# Side-chain choices in a minibinder against the toxin RelE

This site on the bacterial addiction module toxin RelE poses a mixed chemical problem. Its mostly helical surface sets leucines and alanines among arginines and a glutamate, so a binder has to cover nonpolar patches while leaving nearby charges with either water or a partner.

Target sequence: MVGAVEYKASVASDLRRLERRAALRVLATIERALGTRGRQGEALGGEFAGLYRLRAGDYRVIYARTDRGYLVLRIAHRGEVYRDAPRRPG

Starting minibinder, 88 residues: SEDRWIRALAELQERVRGDPELYQALLQALASDDSDEEVAERLVAVAVAIGLPEVRRAYVELRRAGMSPLDAFLEALAEVFEELRRRQ

Here is the predicted structure of the unmutated complex.
């Protein structure tokens, strides 16, 4: 991924597990929030300090800021995003 | 590759960022509640409008071969961007 938004390799697998339409909607949300200098997601605290979360319908996008912009770390259903700590499960 | 369609869609998004009407059209189509066929046709129209008419041709051929609307759009888009890269 070029530009301001990059994806950790395991995120391709996250997107493949979603229905195609849901994956497209999540990517649209990421683009609106991160690809245009627009709204950023919610900063996480505690053991997840330094990470951020976007809400995309029933899905959650976990990402970090980097020197080059943003790195998306995980995309998961809201009921699953906290079952494994967002520590790059793939 | 496993990320061909993700890369292709990201490239389309990059190209439309400088055109507010096409950018809005792209994001609205991606987030739409319309049928998969209508969404795919709207996305094809955006690609044509930003100067990639080959996407419509490839899309039609893939649809005639039986591919579902969203898969046909994503494959058509990936094919066209890969061809453009070979010509550069």

All structures and binding effects here were computed, and none of these binders was made or assayed. Each trial put one mutation into the parent, meaning the best design up to that point.

## 1. I6->G

Binder I6, in helix 1, rested against target A12 and L15. With glycine there, predicted affinity decreased sharply, and the starting design remained the parent.

The variant could not be placed reliably on the target, so its contacts are unknown. Glycine removes the nonpolar side chain and tends to loosen helices, and either effect could have contributed.

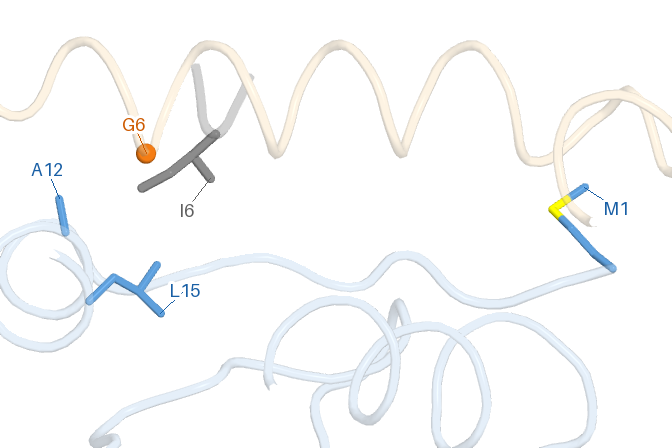
I6->G with target M1, A12 and L15, showing the old side chain in gray, the new one in orange and target residues in blue. Here and below, any dashes link polar atoms that lie close in one sampled model; the text goes by what most predictions agree on, which may be fewer bonds.

## 2. L9->V

Binder L9, also in helix 1, only grazed target L24 and L27. Shortening it to valine left computed binding about level, and the mutation was not kept.

Valine lay against target L27, while binder W5 picked up target A23. A smaller nonpolar side chain appeared sufficient here.

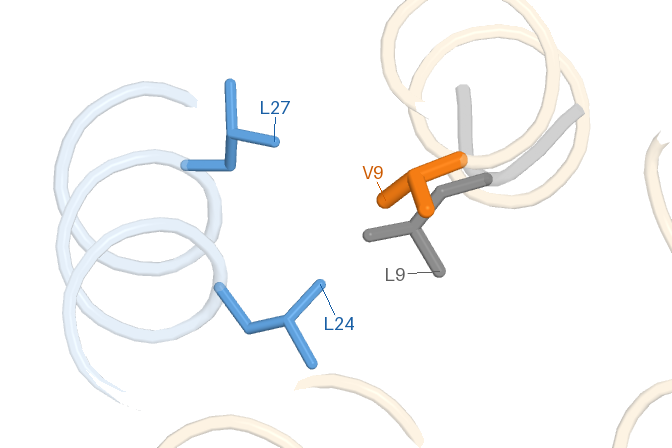
L9->V beside target L24 and L27.

## 3. A10->L

Binder A10, in helix 1, had no consistent contact with the target. The leucine variant outperformed the parent in silico by a wide margin and became the new parent.

L10 reached target Y7. Binder D3, I6 and L9 also gained contacts with target A12, R16 and L27, respectively, while binder W5 lost target L27 and binder L70 lost target L24. Leucine probably filled space beside the tyrosine ring that alanine could not span, helping to seat the helix.

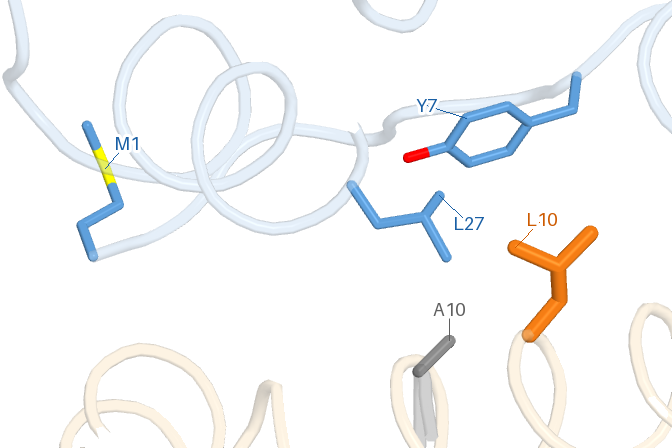
A10->L with target M1, Y7 and L27.

## 4. R17->L

Binder R17, in helix 1, formed a salt bridge with target E31. The predicted effect of substituting leucine was strongly negative, so arginine stayed.

L17 found no lasting partner, and binder Y23 lost its packing against target E31 and G35. Leucine cannot pair with a carboxylate, and removing that pairing may have unsettled the neighboring contacts too.

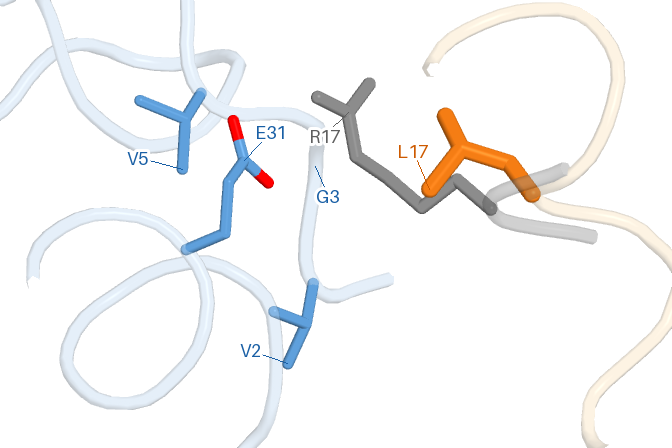
R17->L with target V2, G3, V5 and E31.

## 5. D33->N

In the loop after helix 2, binder D33 made a salt bridge with target R25. Predicted affinity hardly moved with asparagine, and the parent kept D33.

N33 hydrogen-bonded to the same arginine. A neutral polar partner of similar shape seemed able to stand in for the charged one.

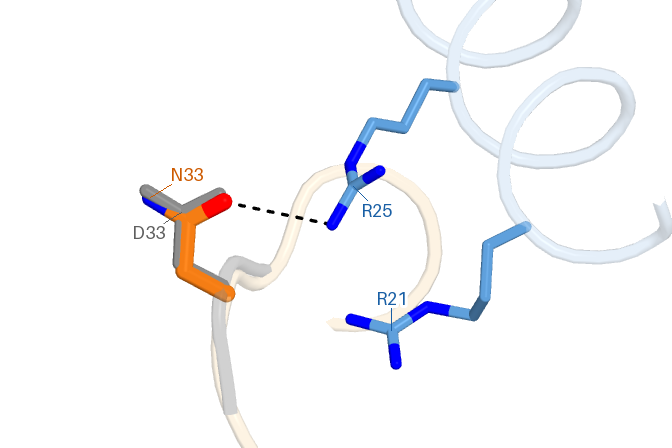
D33->N near target R21 and R25.

## 6. L30->I

Binder L30, in helix 2, sat against target L24 and A28. When it became isoleucine, computed binding went down steeply, and the mutation was dropped.

I30 kept both contacts and added target R25, including a backbone hydrogen bond. Binder L27 and L70 gained contacts too, but in helix 1, D3 lost target A12, I6 lost target R16, and Q13 lost its hydrogen bond to target E31. Isoleucine branches right next to the backbone, which may have shifted the binder at the expense of helix 1.

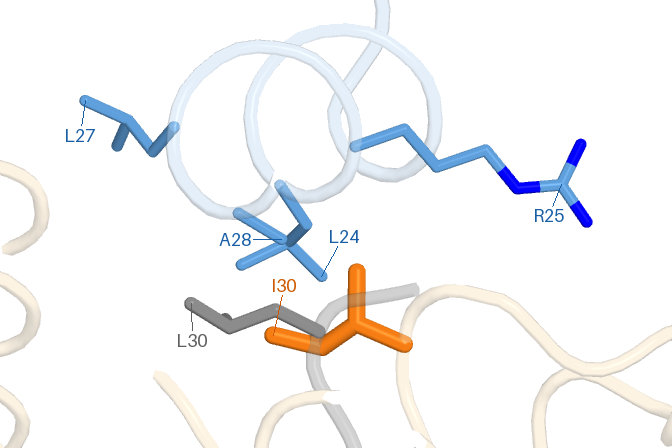
L30->I with target L24, R25, L27 and A28.

## 7. L74->W

Binder L74, in helix 5, made only glancing contact with target R20. The tryptophan variant underperformed in silico and was set aside.

W74 lay against target R20 and L24, so the contacts alone do not explain the loss. The large ring may have been awkward to accommodate.

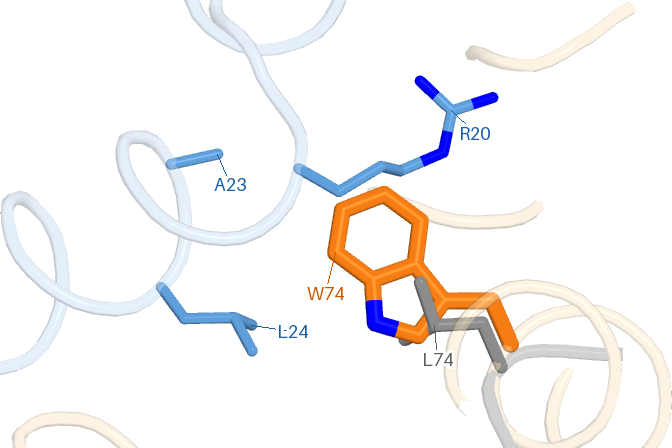
L74->W beside target R20, A23 and L24.

## 8. D3->W

Near the start of helix 1, binder D3 touched target A12. Predicted affinity decreased with tryptophan in its place, and D3 was retained.

W3 spread across target Y7, A9, V11 and A12, and binder E2 gained a hydrogen bond to target S13. Meanwhile, binder I6 lost target R16, binder L9 lost target L27, and binder Q13 lost its hydrogen bond to target E31. The ring probably made its new contacts by pulling the helix out of a better position.

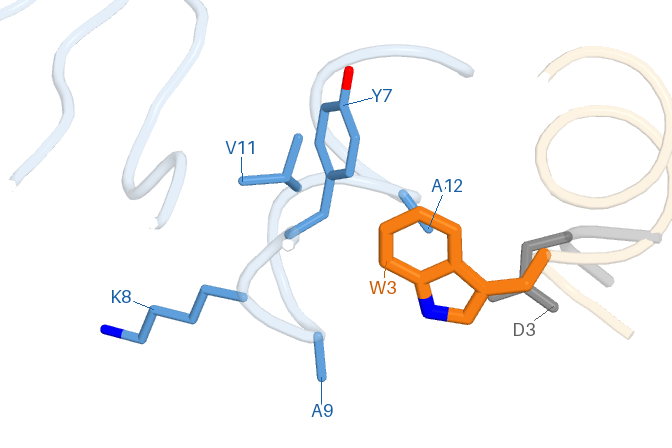
D3->W with target Y7, K8, A9, V11 and A12, with the old binder superimposed on the new pose.

## 9. Y23->W

Binder Y23, in helix 2, hydrogen-bonded to both the side chain and backbone of target E31 and nestled against target E31, G35 and T36. Changing it to tryptophan had a negative predicted effect, leaving the parent as it was.

W23 still touched target E31 but made neither hydrogen bond, and binder Q13 and L27 lost their packing against that glutamate. The tyrosine hydroxyl likely supplied a geometry that the indole could not reproduce.

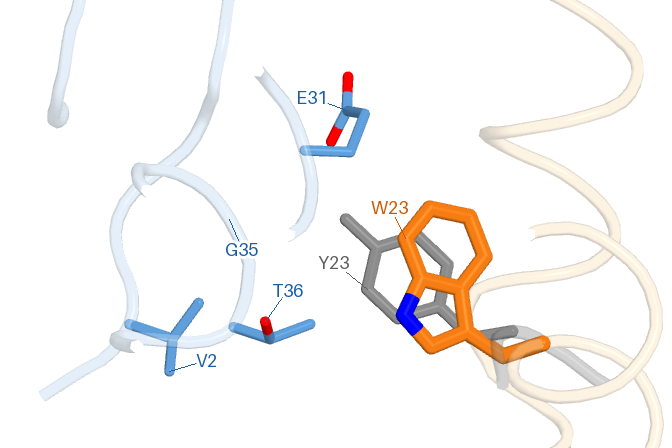
Y23->W with target V2, E31, G35 and T36.

## 10. Q13->Y

Binder Q13, in helix 1, lay against target E31 and hydrogen-bonded to it. With tyrosine at this position, the design underperformed badly in silico and was discarded.

Y13 touched target L27 and E31, but its hydrogen bond went to the backbone of target A28. Binder L27 traded target E31 for A28, and binder D3 lost target A12. The bulky ring plausibly disrupted the polar cluster around the glutamate.

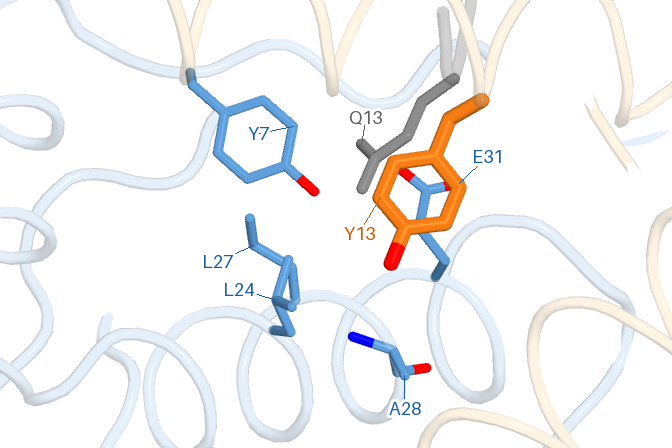
Q13->Y with target Y7, L24, L27, A28 and E31.

## 11. L30->Q

Binder L30, which touched target L24 and A28, was changed to glutamine. Computed binding went up, and Q30 joined L10 in the new parent.

Q30 kept target L24 but not A28, and binder L9 gained contact with target L24. No new hydrogen bond appeared to explain the gain. One reading that also fits the isoleucine result is that a flexible side chain, unbranched near the backbone, let the surrounding interface settle better.

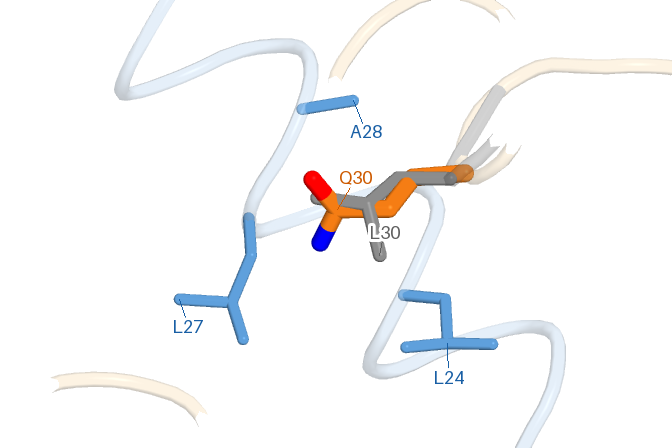
L30->Q beside target L24, L27 and A28.

## 12. L9->D

In this parent, binder L9 contacted both target L24 and L27. Aspartate produced a large decrease in predicted affinity and was not carried forward.

D9 scarcely reached either leucine. Binder I6 lost target R16, and binder Q13 and Y23 each lost a hydrogen bond to target E31. A carboxylate facing leucines gives up water without gaining a partner, which probably disturbed the wider interface.

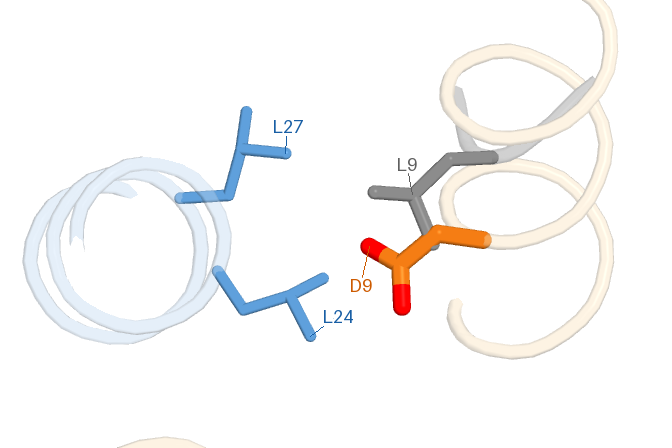
L9->D with target L24 and L27.

## 13. L9->V

Binder L9, still against target L24 and L27, was changed to valine, this time with L10 and Q30 present. The predicted effect was roughly neutral, and leucine stayed.

V9 retained only target L24, while binder L27 gained target A28 and binder Q30 hydrogen-bonded to the backbone of target L24. Together, the position 9 variants suggested that nonpolar character mattered more than exact size.

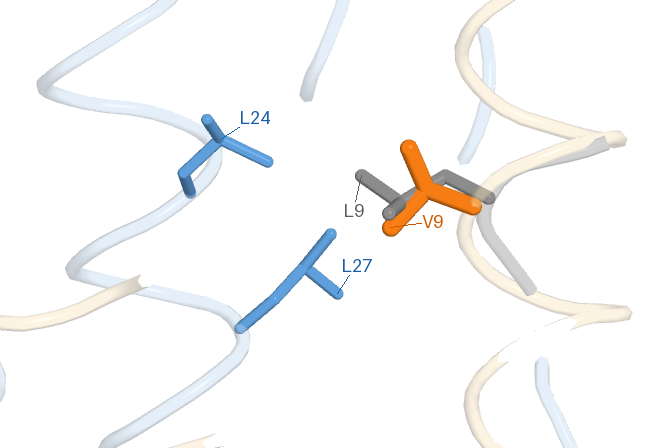
L9->V next to target L24 and L27.

## 14. D34->L

Binder loop residue D34 made a backbone hydrogen bond with target R21. The leucine variant performed about like the parent in silico and was not adopted.

The hydrogen bond persisted, and binder R17 gained contact with target V5. A bond made through the main chain can survive a side-chain swap, which likely explains the tolerance.

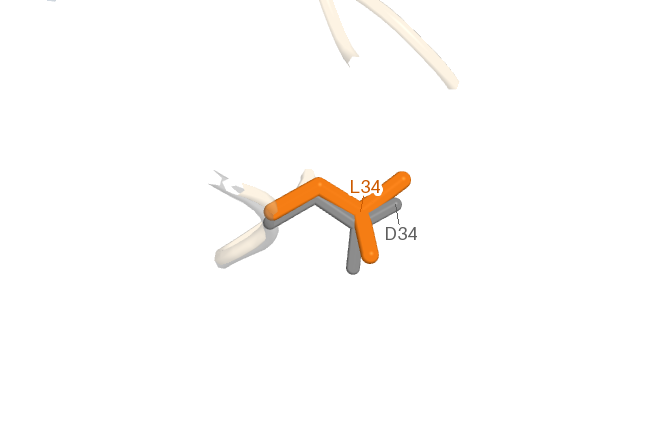
D34->L, with no target residue near enough to be drawn.

## 15. D3->E

Binder D3 formed a salt bridge with target R16 in this parent. Lengthening it to glutamate left computed binding essentially unchanged, so D3 remained.

E3 preserved the salt bridge, touched target A12 and hydrogen-bonded to target S13. Either acid apparently served, and the extra contacts may have been offset by the cost of ordering a longer side chain.

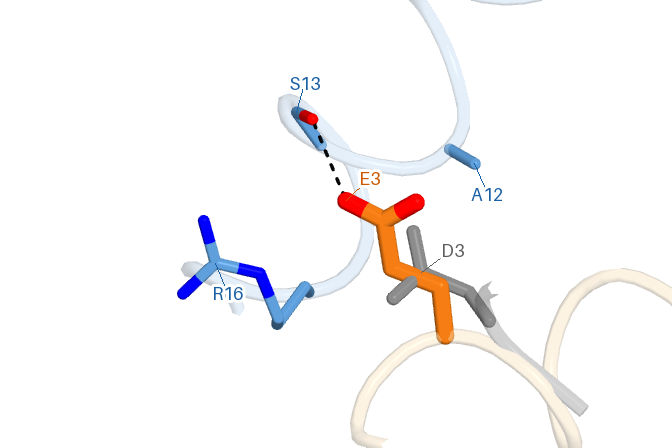
D3->E with target A12, S13 and R16.

## 16. I6->W

Binder I6 lay against target A12, L15 and R16. Predicted affinity increased with tryptophan, and this variant became the parent.

W6 kept those contacts and extended to target R20, A23, L24 and L27. Binder E2 gained a salt bridge with target R20 and binder D3 a hydrogen bond to target S13, although binder L9 lost target L24. The broad indole probably suited a surface built from leucines, alanines and the nonpolar stems of arginines.

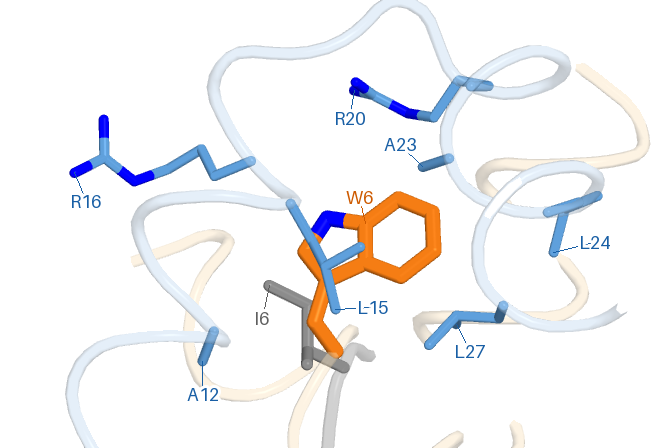
I6->W among target A12, L15, R16, R20, A23, L24 and L27.

## 17. W6->F

Binder W6 spanned target A12, L15, R16, R20, A23, L24 and L27. On changing it to phenylalanine, computed binding went down, and tryptophan was kept.

F6 held target A12, L15 and L27 and added Y7, but no longer reached R16, R20, A23 or L24. Binder D3 also lost its hold on target S13. An aromatic ring alone seemed insufficient to match the reach of tryptophan.

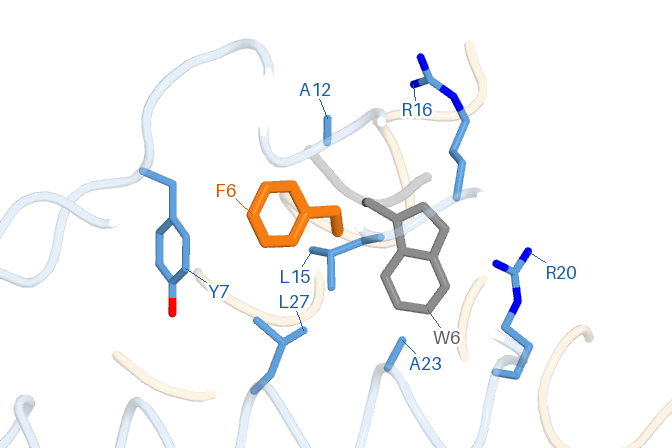
W6->F with target Y7, A12, L15, R16, R20, A23 and L27.

## The best design of the series

The top-ranked variant came from trial 16 and carried A10->L, L30->Q and I6->W. It far outperformed the starting design in silico, and its interface was predicted with confidence.

Final sequence: SEDRWWRALLELQERVRGDPELYQALLQAQASDDSDEEVAERLVAVAVAIGLPEVRRAYVELRRAGMSPLDAFLEALAEVFEELRRRQ

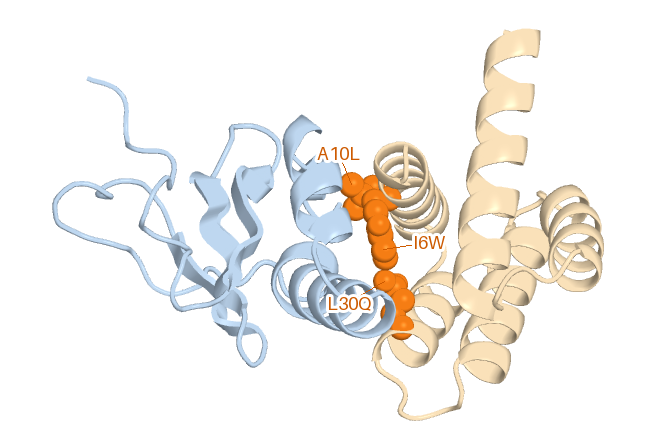
The whole final complex, with the target in pale blue, the binder in pale orange and side chains that differ from the start as orange spheres.

## What this target wants from a binder

The predictions favored a nonpolar face on binder helix 1. That meant tryptophan at position 6 to cover the patch running from target A12 to L27, leucine at 10 to reach target Y7, and leucine or valine at 9. Glycine at 6 and aspartate at 9 were strongly disfavored.

Around target E31, they favored keeping binder Q13, R17 and Y23, which supplied hydrogen bonds and a complementary charge. Each replacement tried there lowered predicted affinity. At binder position 30, glutamine ranked above leucine, and isoleucine far below it.

Along the target's arginines, the best model paired binder E2 and D71 with target R20, binder D3 with target R16, binder D36 with target R21, and binder D33 with target R25. Binder positions 2, 36 and 71 were never varied, so their importance is uncertain. Elsewhere on this rim there was some freedom, as the binder tolerated glutamate at 3, asparagine at 33 and leucine at 34.

The predictions did not favor bulk for its own sake. Tryptophan at binder positions 3, 23 and 74 and tyrosine at 13 all underperformed in silico, even where they added contacts. Larger side chains were favored where they reached nonpolar target surface while leaving the polar contacts around target E31 intact.